User: My target is a nucleotidyltransferase domain-containing protein from the Bacteroidota/Chlorobiota group, possibly just one domain of it.

Target sequence: MPYGLSENILRQLTAVFDKYIQINEVILYGSRAKGNYNEGSDIDLTIVGDQLDFSILQQVNTDIDQLNLPWLFDISDYKTINNKKLIDHINRVGITIYKEEQ

Starting minibinder, 94 residues: DEELVREYREDRELYREVKGLARRRGAEEIFERVYAIWQEARQVYRAYELDDDDPDEDEVLEPLRRFREAVLRNFAGEETDEVDEWLRELRRRR

Computed backbone of the complex, before any changes:
Amino acid sequence: MPYGLSENILRQLTAVFDKYIQINEVILYGSRAKGNYNEGSDIDLTIVGDQLDFSILQQVNTDIDQLNLPWLFDISDYKTINNKKLIDHINRVGITIYKEEQ
Amino acid sequence: DEELVREYREDRELYREVKGLARRRGAEEIFERVYAIWQEARQVYRAYELDDDDPDEDEVLEPLRRFREAVLRNFAGEETDEVDEWLRELRRRR
């Protein structure tokens, strides 16, 4: 299971992301992307999309909460991240788990 | 540092309670203000957690303090059973 996430879990997440045309890409980062996670580690996601806004983010959060998965997801808008160390981490080790088809 | 990890975990739990309340009450504008401050604090903490350097702990804790203060300011008139425990605890920690 890549990053501790089964193919079934990834399919459920993809089904959520497919609902939103504003989502261009979703990047996994943090301990799961680095491979140094434990079973209880949060899942850190950041979403790429020029038209993404707070309302869409909260809808995505609600949809993911409704999947009743055993982990906590932390979901952010990539373009609002302003901490340089965090940006560098995402660029170095981030893993794209969803990308909108052209 | 065990104290820093504990402070972060407590504030993350507070954030989850505030998010749940905002969702149930449709209080999106208030939550958006608190969300932005939480994200700033989280970015600083996550950068610290992922970094091998030993940063000044006050620089990591200060955004968390600002987050707790923002919760108090935005929910002072919204005390309900759901968040009453957290608001009382935040007042004690000040």

What is the site like?

Model: It spans helices, strands and loops, mixing acidic target residues (D42, D44, D65, D74) with hydrophobic ones (F54, L72, I81, L86). The binder meets it mainly with helices 1 and 2. Every structure and binding effect here is computed, not measured.

User: Each step builds on the best design so far. What's the binding verdict on the binder swaps A47I and D51E?

Model: Indifferent: no real change is predicted. On helix 2, isoleucine rests against target K85 and L86, which alanine only grazes. Loop residue 51 trades its salt bridge with target K85 for one with target R92. The starting design stays.

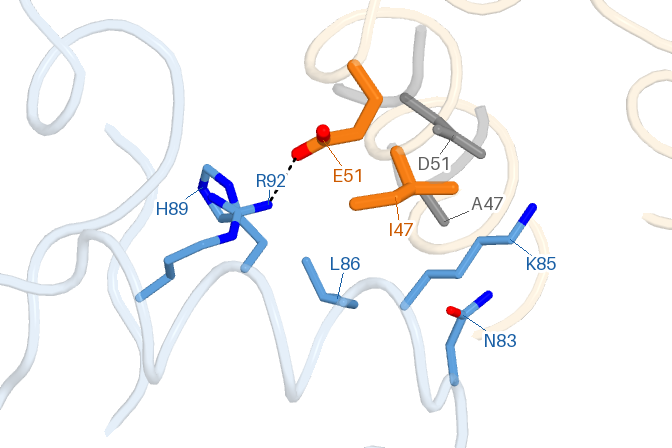
A47I and D51E near target K85, L86 and R92, with old side chains gray, new ones orange and target residues blue. Dashes in these pictures mark polar contacts in a single prediction; the text counts only contacts that most of the models share.

User: How does binding shift, if at all, with R23Y and V44N?

Model: It isn't predicted to shift, so neither is kept. On helix 1, tyrosine lies against target T62, replacing arginine's hydrogen bond there and its salt bridge to target D65. On helix 2, N44 adds a hydrogen bond to target N83, perhaps compensating.

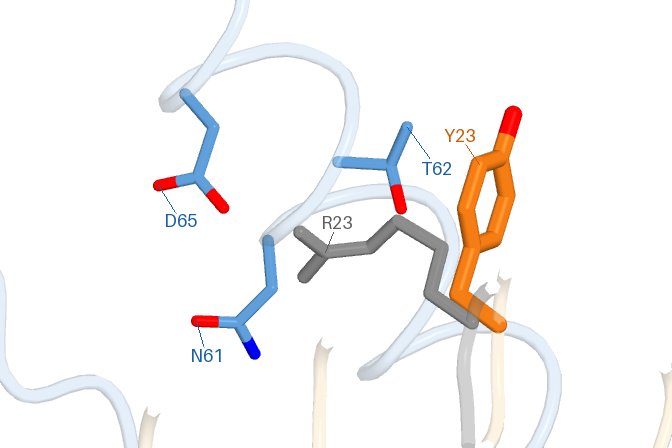
R23Y beside target T62 and D65.

User: Do R12M and D53A strengthen binding?

Model: No, predicted binding stays about the same, and both are dropped. Methionine on helix 1 gives up the salt bridge to target D42, and loop residue 53 loses its faint contact with target K85. Neither interaction seems essential.

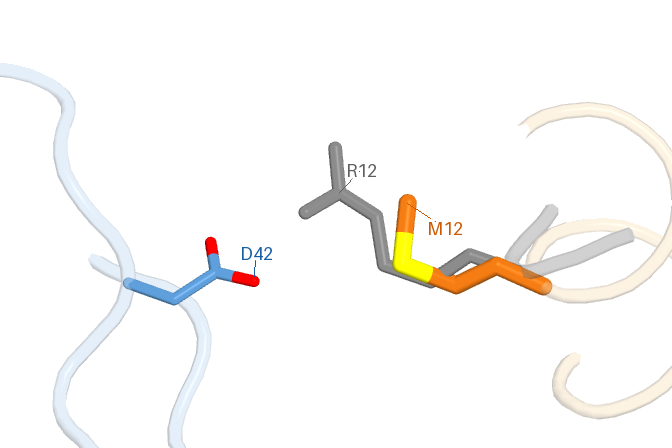
R12M beside target D42.

User: Does the E32N, R46N variant show enhanced affinity over the best design so far?

Model: No, predicted affinity is diminished. Both swaps sit on helix 2. Residue 32 still meets target F54, but the shorter, neutral N46 loses the salt bridge to target D44, a plausible cause. Binder E28 and F31 also come away from target F54.

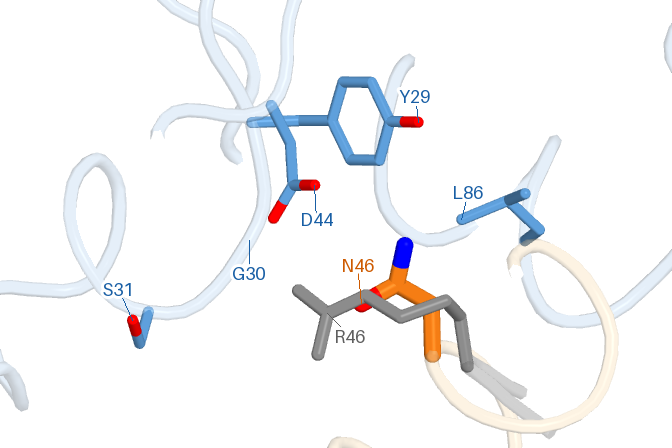
R46N near target Y29, D44 and L86.

User: What's the verdict on R23Q with Q43A?

Model: Indifferent, by prediction. On helix 2, Q43 nestles against target I81 and L86 and hydrogen-bonds to the backbone of target N82 and N83; alanine gives up nearly all of that. Q23 loses arginine's bonds to target T62 and D65, though binder K19 takes over the salt bridge, possibly cushioning the loss.

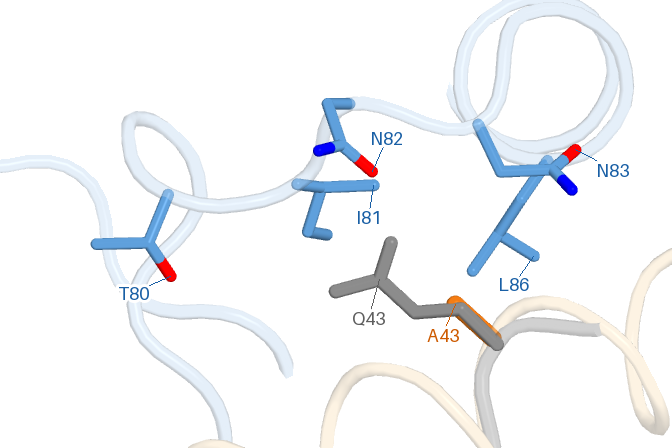
Q43A near target I81, N82, N83 and L86.

User: How does binding shift with R23H, Q43Y and A47P?

Model: It shifts downward in the prediction. H23 loses steady contact with the target. Y43 lies against target S76, I81 and L86 without glutamine's backbone bonds. P47 touches target K85 and L86, but proline may distort helix 2. This step can't separate those effects.

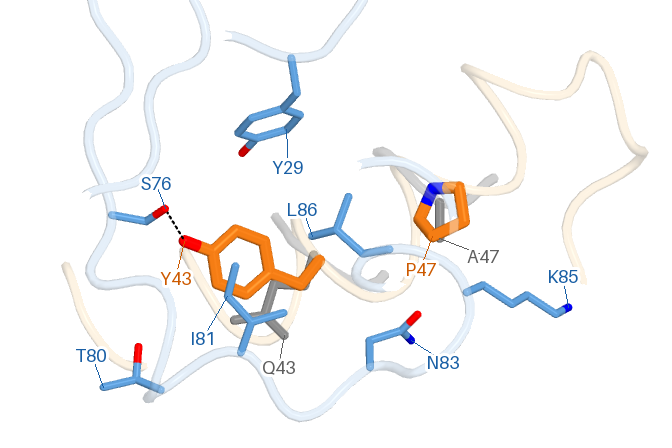
Q43Y and A47P near target S76, I81, K85 and L86.

User: Does pairing R12M with E28K strengthen binding?

Model: No, it is expected to stay about the same. Methionine again loses the salt bridge to target D42. On helix 2, residue 28 leans on target F54 with either charge, suggesting that contact relies on the side chain's carbons.

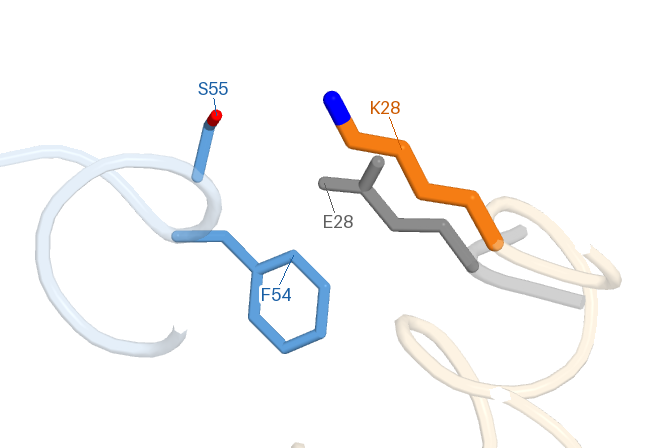
E28K beside target F54 and S55.

User: Is affinity enhanced with Q43L and A47W?

Model: No, predicted affinity is greatly diminished. The complex can't be modelled reliably, so there are no new contacts to interpret. Leucine cannot make glutamine's hydrogen bonds, and tryptophan may crowd target K85 and L86, but that explanation is conjecture.

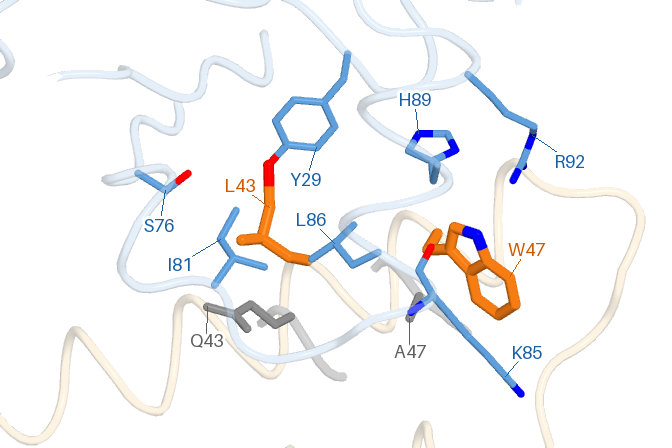
Q43L and A47W with target I81, K85 and L86.

User: What's the binding verdict on Q43G and R46N?

Model: Unfavorable: weaker binding is predicted. Glycine loses the bonds to the backbone of target N82 and N83 and may loosen the helix. Asparagine again forfeits the salt bridge to target D44. Both steps containing R46N fare worse, which suggests that positive charge matters there.

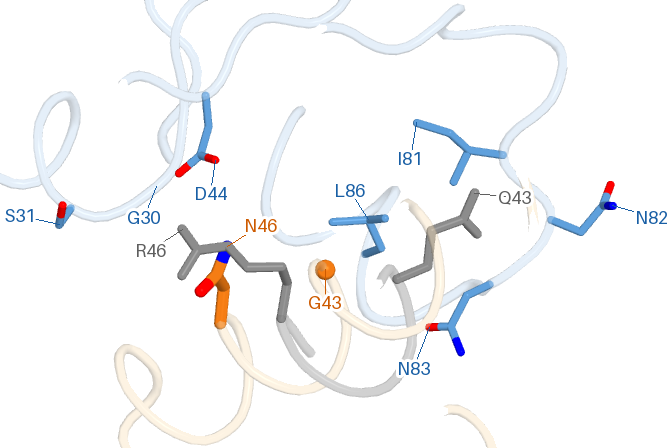
Q43G and R46N near target D44, N82, N83 and L86.

User: Does binding shift with F31L, E32N and Q43R?

Model: It shifts sharply downward in the prediction, so the starting design remains the best so far. These helix 2 swaps alter residues facing both target F54 and the patch around target I81. No trustworthy bound arrangement emerges, leaving the cause open.

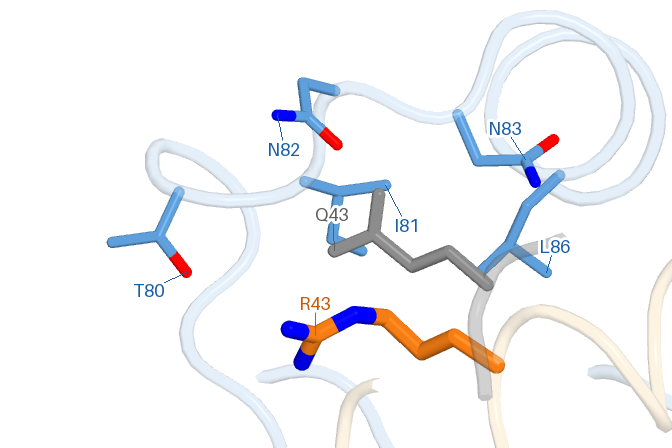
Q43R with target I81, N82, N83 and L86.

User: Do R16H and G20R strengthen binding to the target?

Model: Yes, they are predicted to strengthen it, and both helix 1 swaps carry forward. Histidine sits against target L72 as arginine does, and residue 20 has no lasting target contact before or after. The benefit may be indirect: binder K19 gains a salt bridge to target D65, and binder Y35 a hydrogen bond to the backbone of target I75.

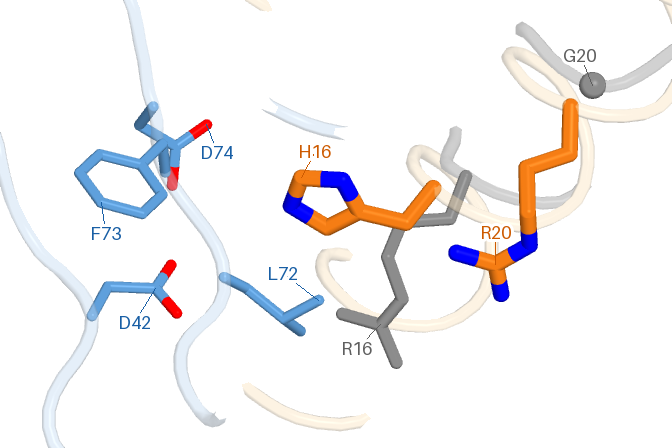
R16H and G20R with target D42, L72 and D74.

User: Does adding R12N and R46K enhance affinity over the best design so far?

Model: Yes, computed affinity is enhanced, and both are kept. N12 hydrogen-bonds to target D42 in place of a salt bridge. K46 loses contact with target L86 but, unlike asparagine, preserves the salt bridge to target D44. These contacts don't clearly explain the gain.

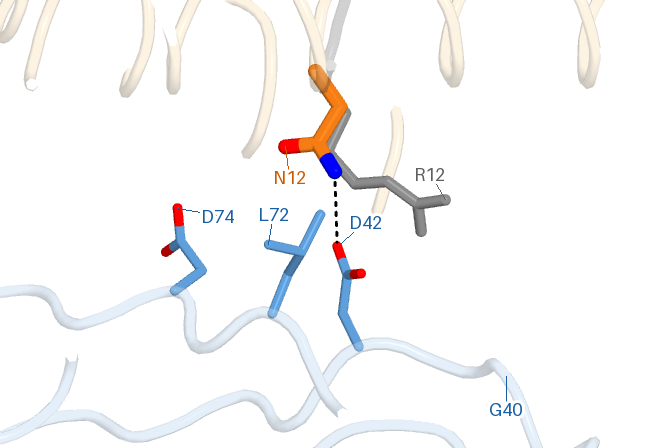
R12N near target D42, L72 and D74.

User: What's the verdict on K19R, Y35D and R42H?

Model: Favorable: stronger binding is predicted, making this the best design so far. On helix 1, R19 keeps the salt bridge to target D65 and also reaches target N61. On helix 2, D35 still touches target F54 but releases target L57 and I75. H42 trades salt bridges to target D44 and D74 for a hydrogen bond to the former, while still resting on the latter.

Binder N12 and H16 now hydrogen-bond to target D74, and binder R20 replaces R23 in pairing with target D65. This rearranged network may suit the acidic surface better, though no single swap can be credited.

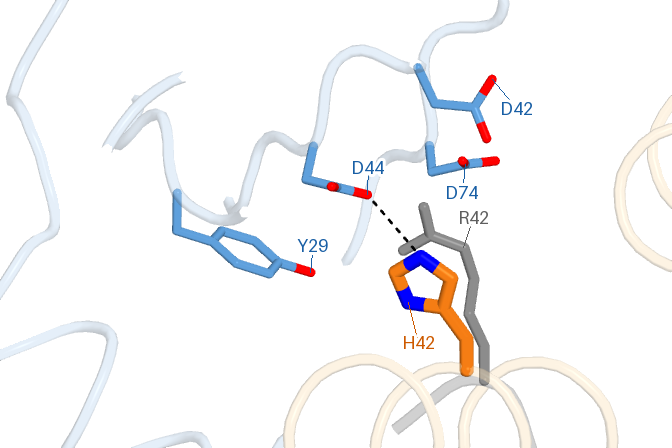
R42H near target Y29, D44 and D74.

User: How does binding shift with R9P, R20E and Q39F?

Model: Downward, by prediction, so none is kept. On helix 2, F39 settles against target S76 and I81, where glutamine makes little contact. But E20 loses the salt bridge to target D65, and P9, though off the interface, may disturb helix 1. Consistent with that, binder N12 loses its hydrogen bonds and binder H16 leaves target L72.

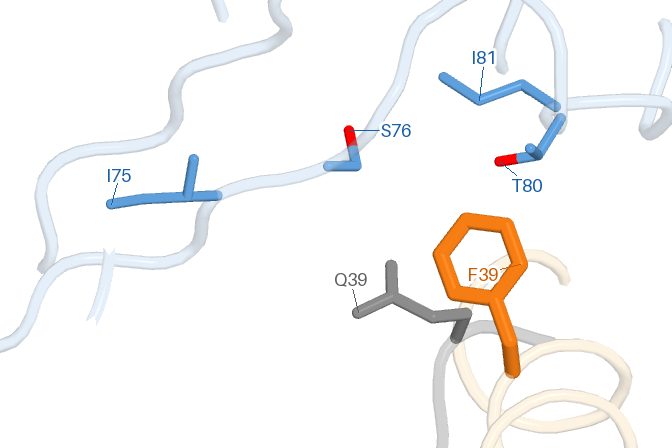
Q39F near target I75, S76 and I81.

User: Do H42K and A47Y strengthen binding?

Model: No, modelled binding gets weaker. K42 stays against target D74 but lacks histidine's hydrogen bond to target D44, and binder H16 loses its bond to target D74. Y47 gains contact with target K85, which apparently doesn't compensate, and its bulk may itself be a burden.

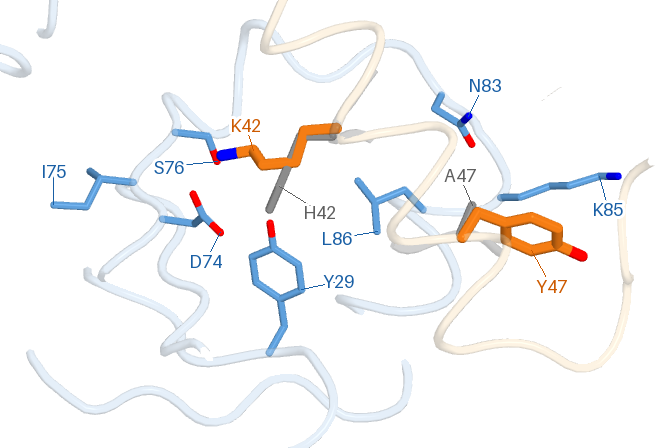
H42K and A47Y near target D74, K85 and L86.

User: Does the E10A, E28L variant show enhanced affinity?

Model: No, predicted affinity is comparable, and neither swap is kept. Residue 10 on helix 1 has no stable target contact either way. L28 rests on target Q58, whereas glutamate only brushes target F54, with no evident benefit.

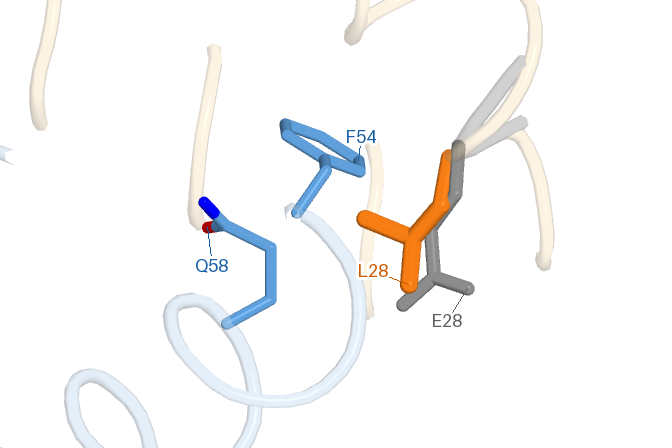
E28L beside target F54 and Q58.

User: Which design is best overall?

Model: The one carrying R12N, R16H, K19R, G20R, Y35D, R42H and R46K. It is predicted to bind far better than the start, with a confidently modelled interface.

Its sequence: DEELVREYREDNELYHEVRRLARRRGAEEIFERVDAIWQEAHQVYKAYELDDDDPDEDEVLEPLRRFREAVLRNFAGEETDEVDEWLRELRRRR

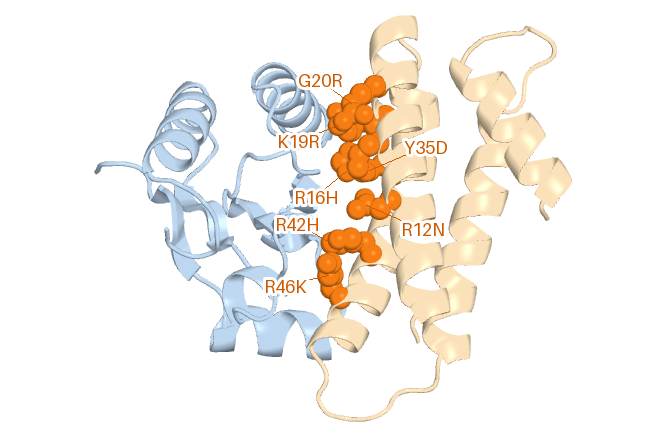
The whole final complex, with the target pale blue, the binder pale orange and side chains that differ from the start as orange spheres.

User: What does this target want from a binder?

Model: The predictions favor hydrogen-bond donors and positive charges facing its aspartates. On binder helix 1, that means compact polar N12 and H16 toward target D42 and D74, and arginines at 19 and 20 toward target D65. On helix 2, it means H42 and a positive residue at 46 toward target D44.

Around these, binder F31, E32 and D35 cover target F54, binder Q43 fits against target I81 and L86 while bonding to the nearby backbone, and binder L50 meets target G30, K34 and H89. Binder positions 23, 28 and 51 appear more forgiving.

Since the swaps come in groups, the cautions are inferences. The predictions favor keeping the charge at binder position 46 and avoiding glutamate at 20, prolines within the helices and aromatics at 47. At 43, they favor retaining glutamine: alanine is tolerated, but designs with tyrosine, leucine, glycine or arginine there all fare worse.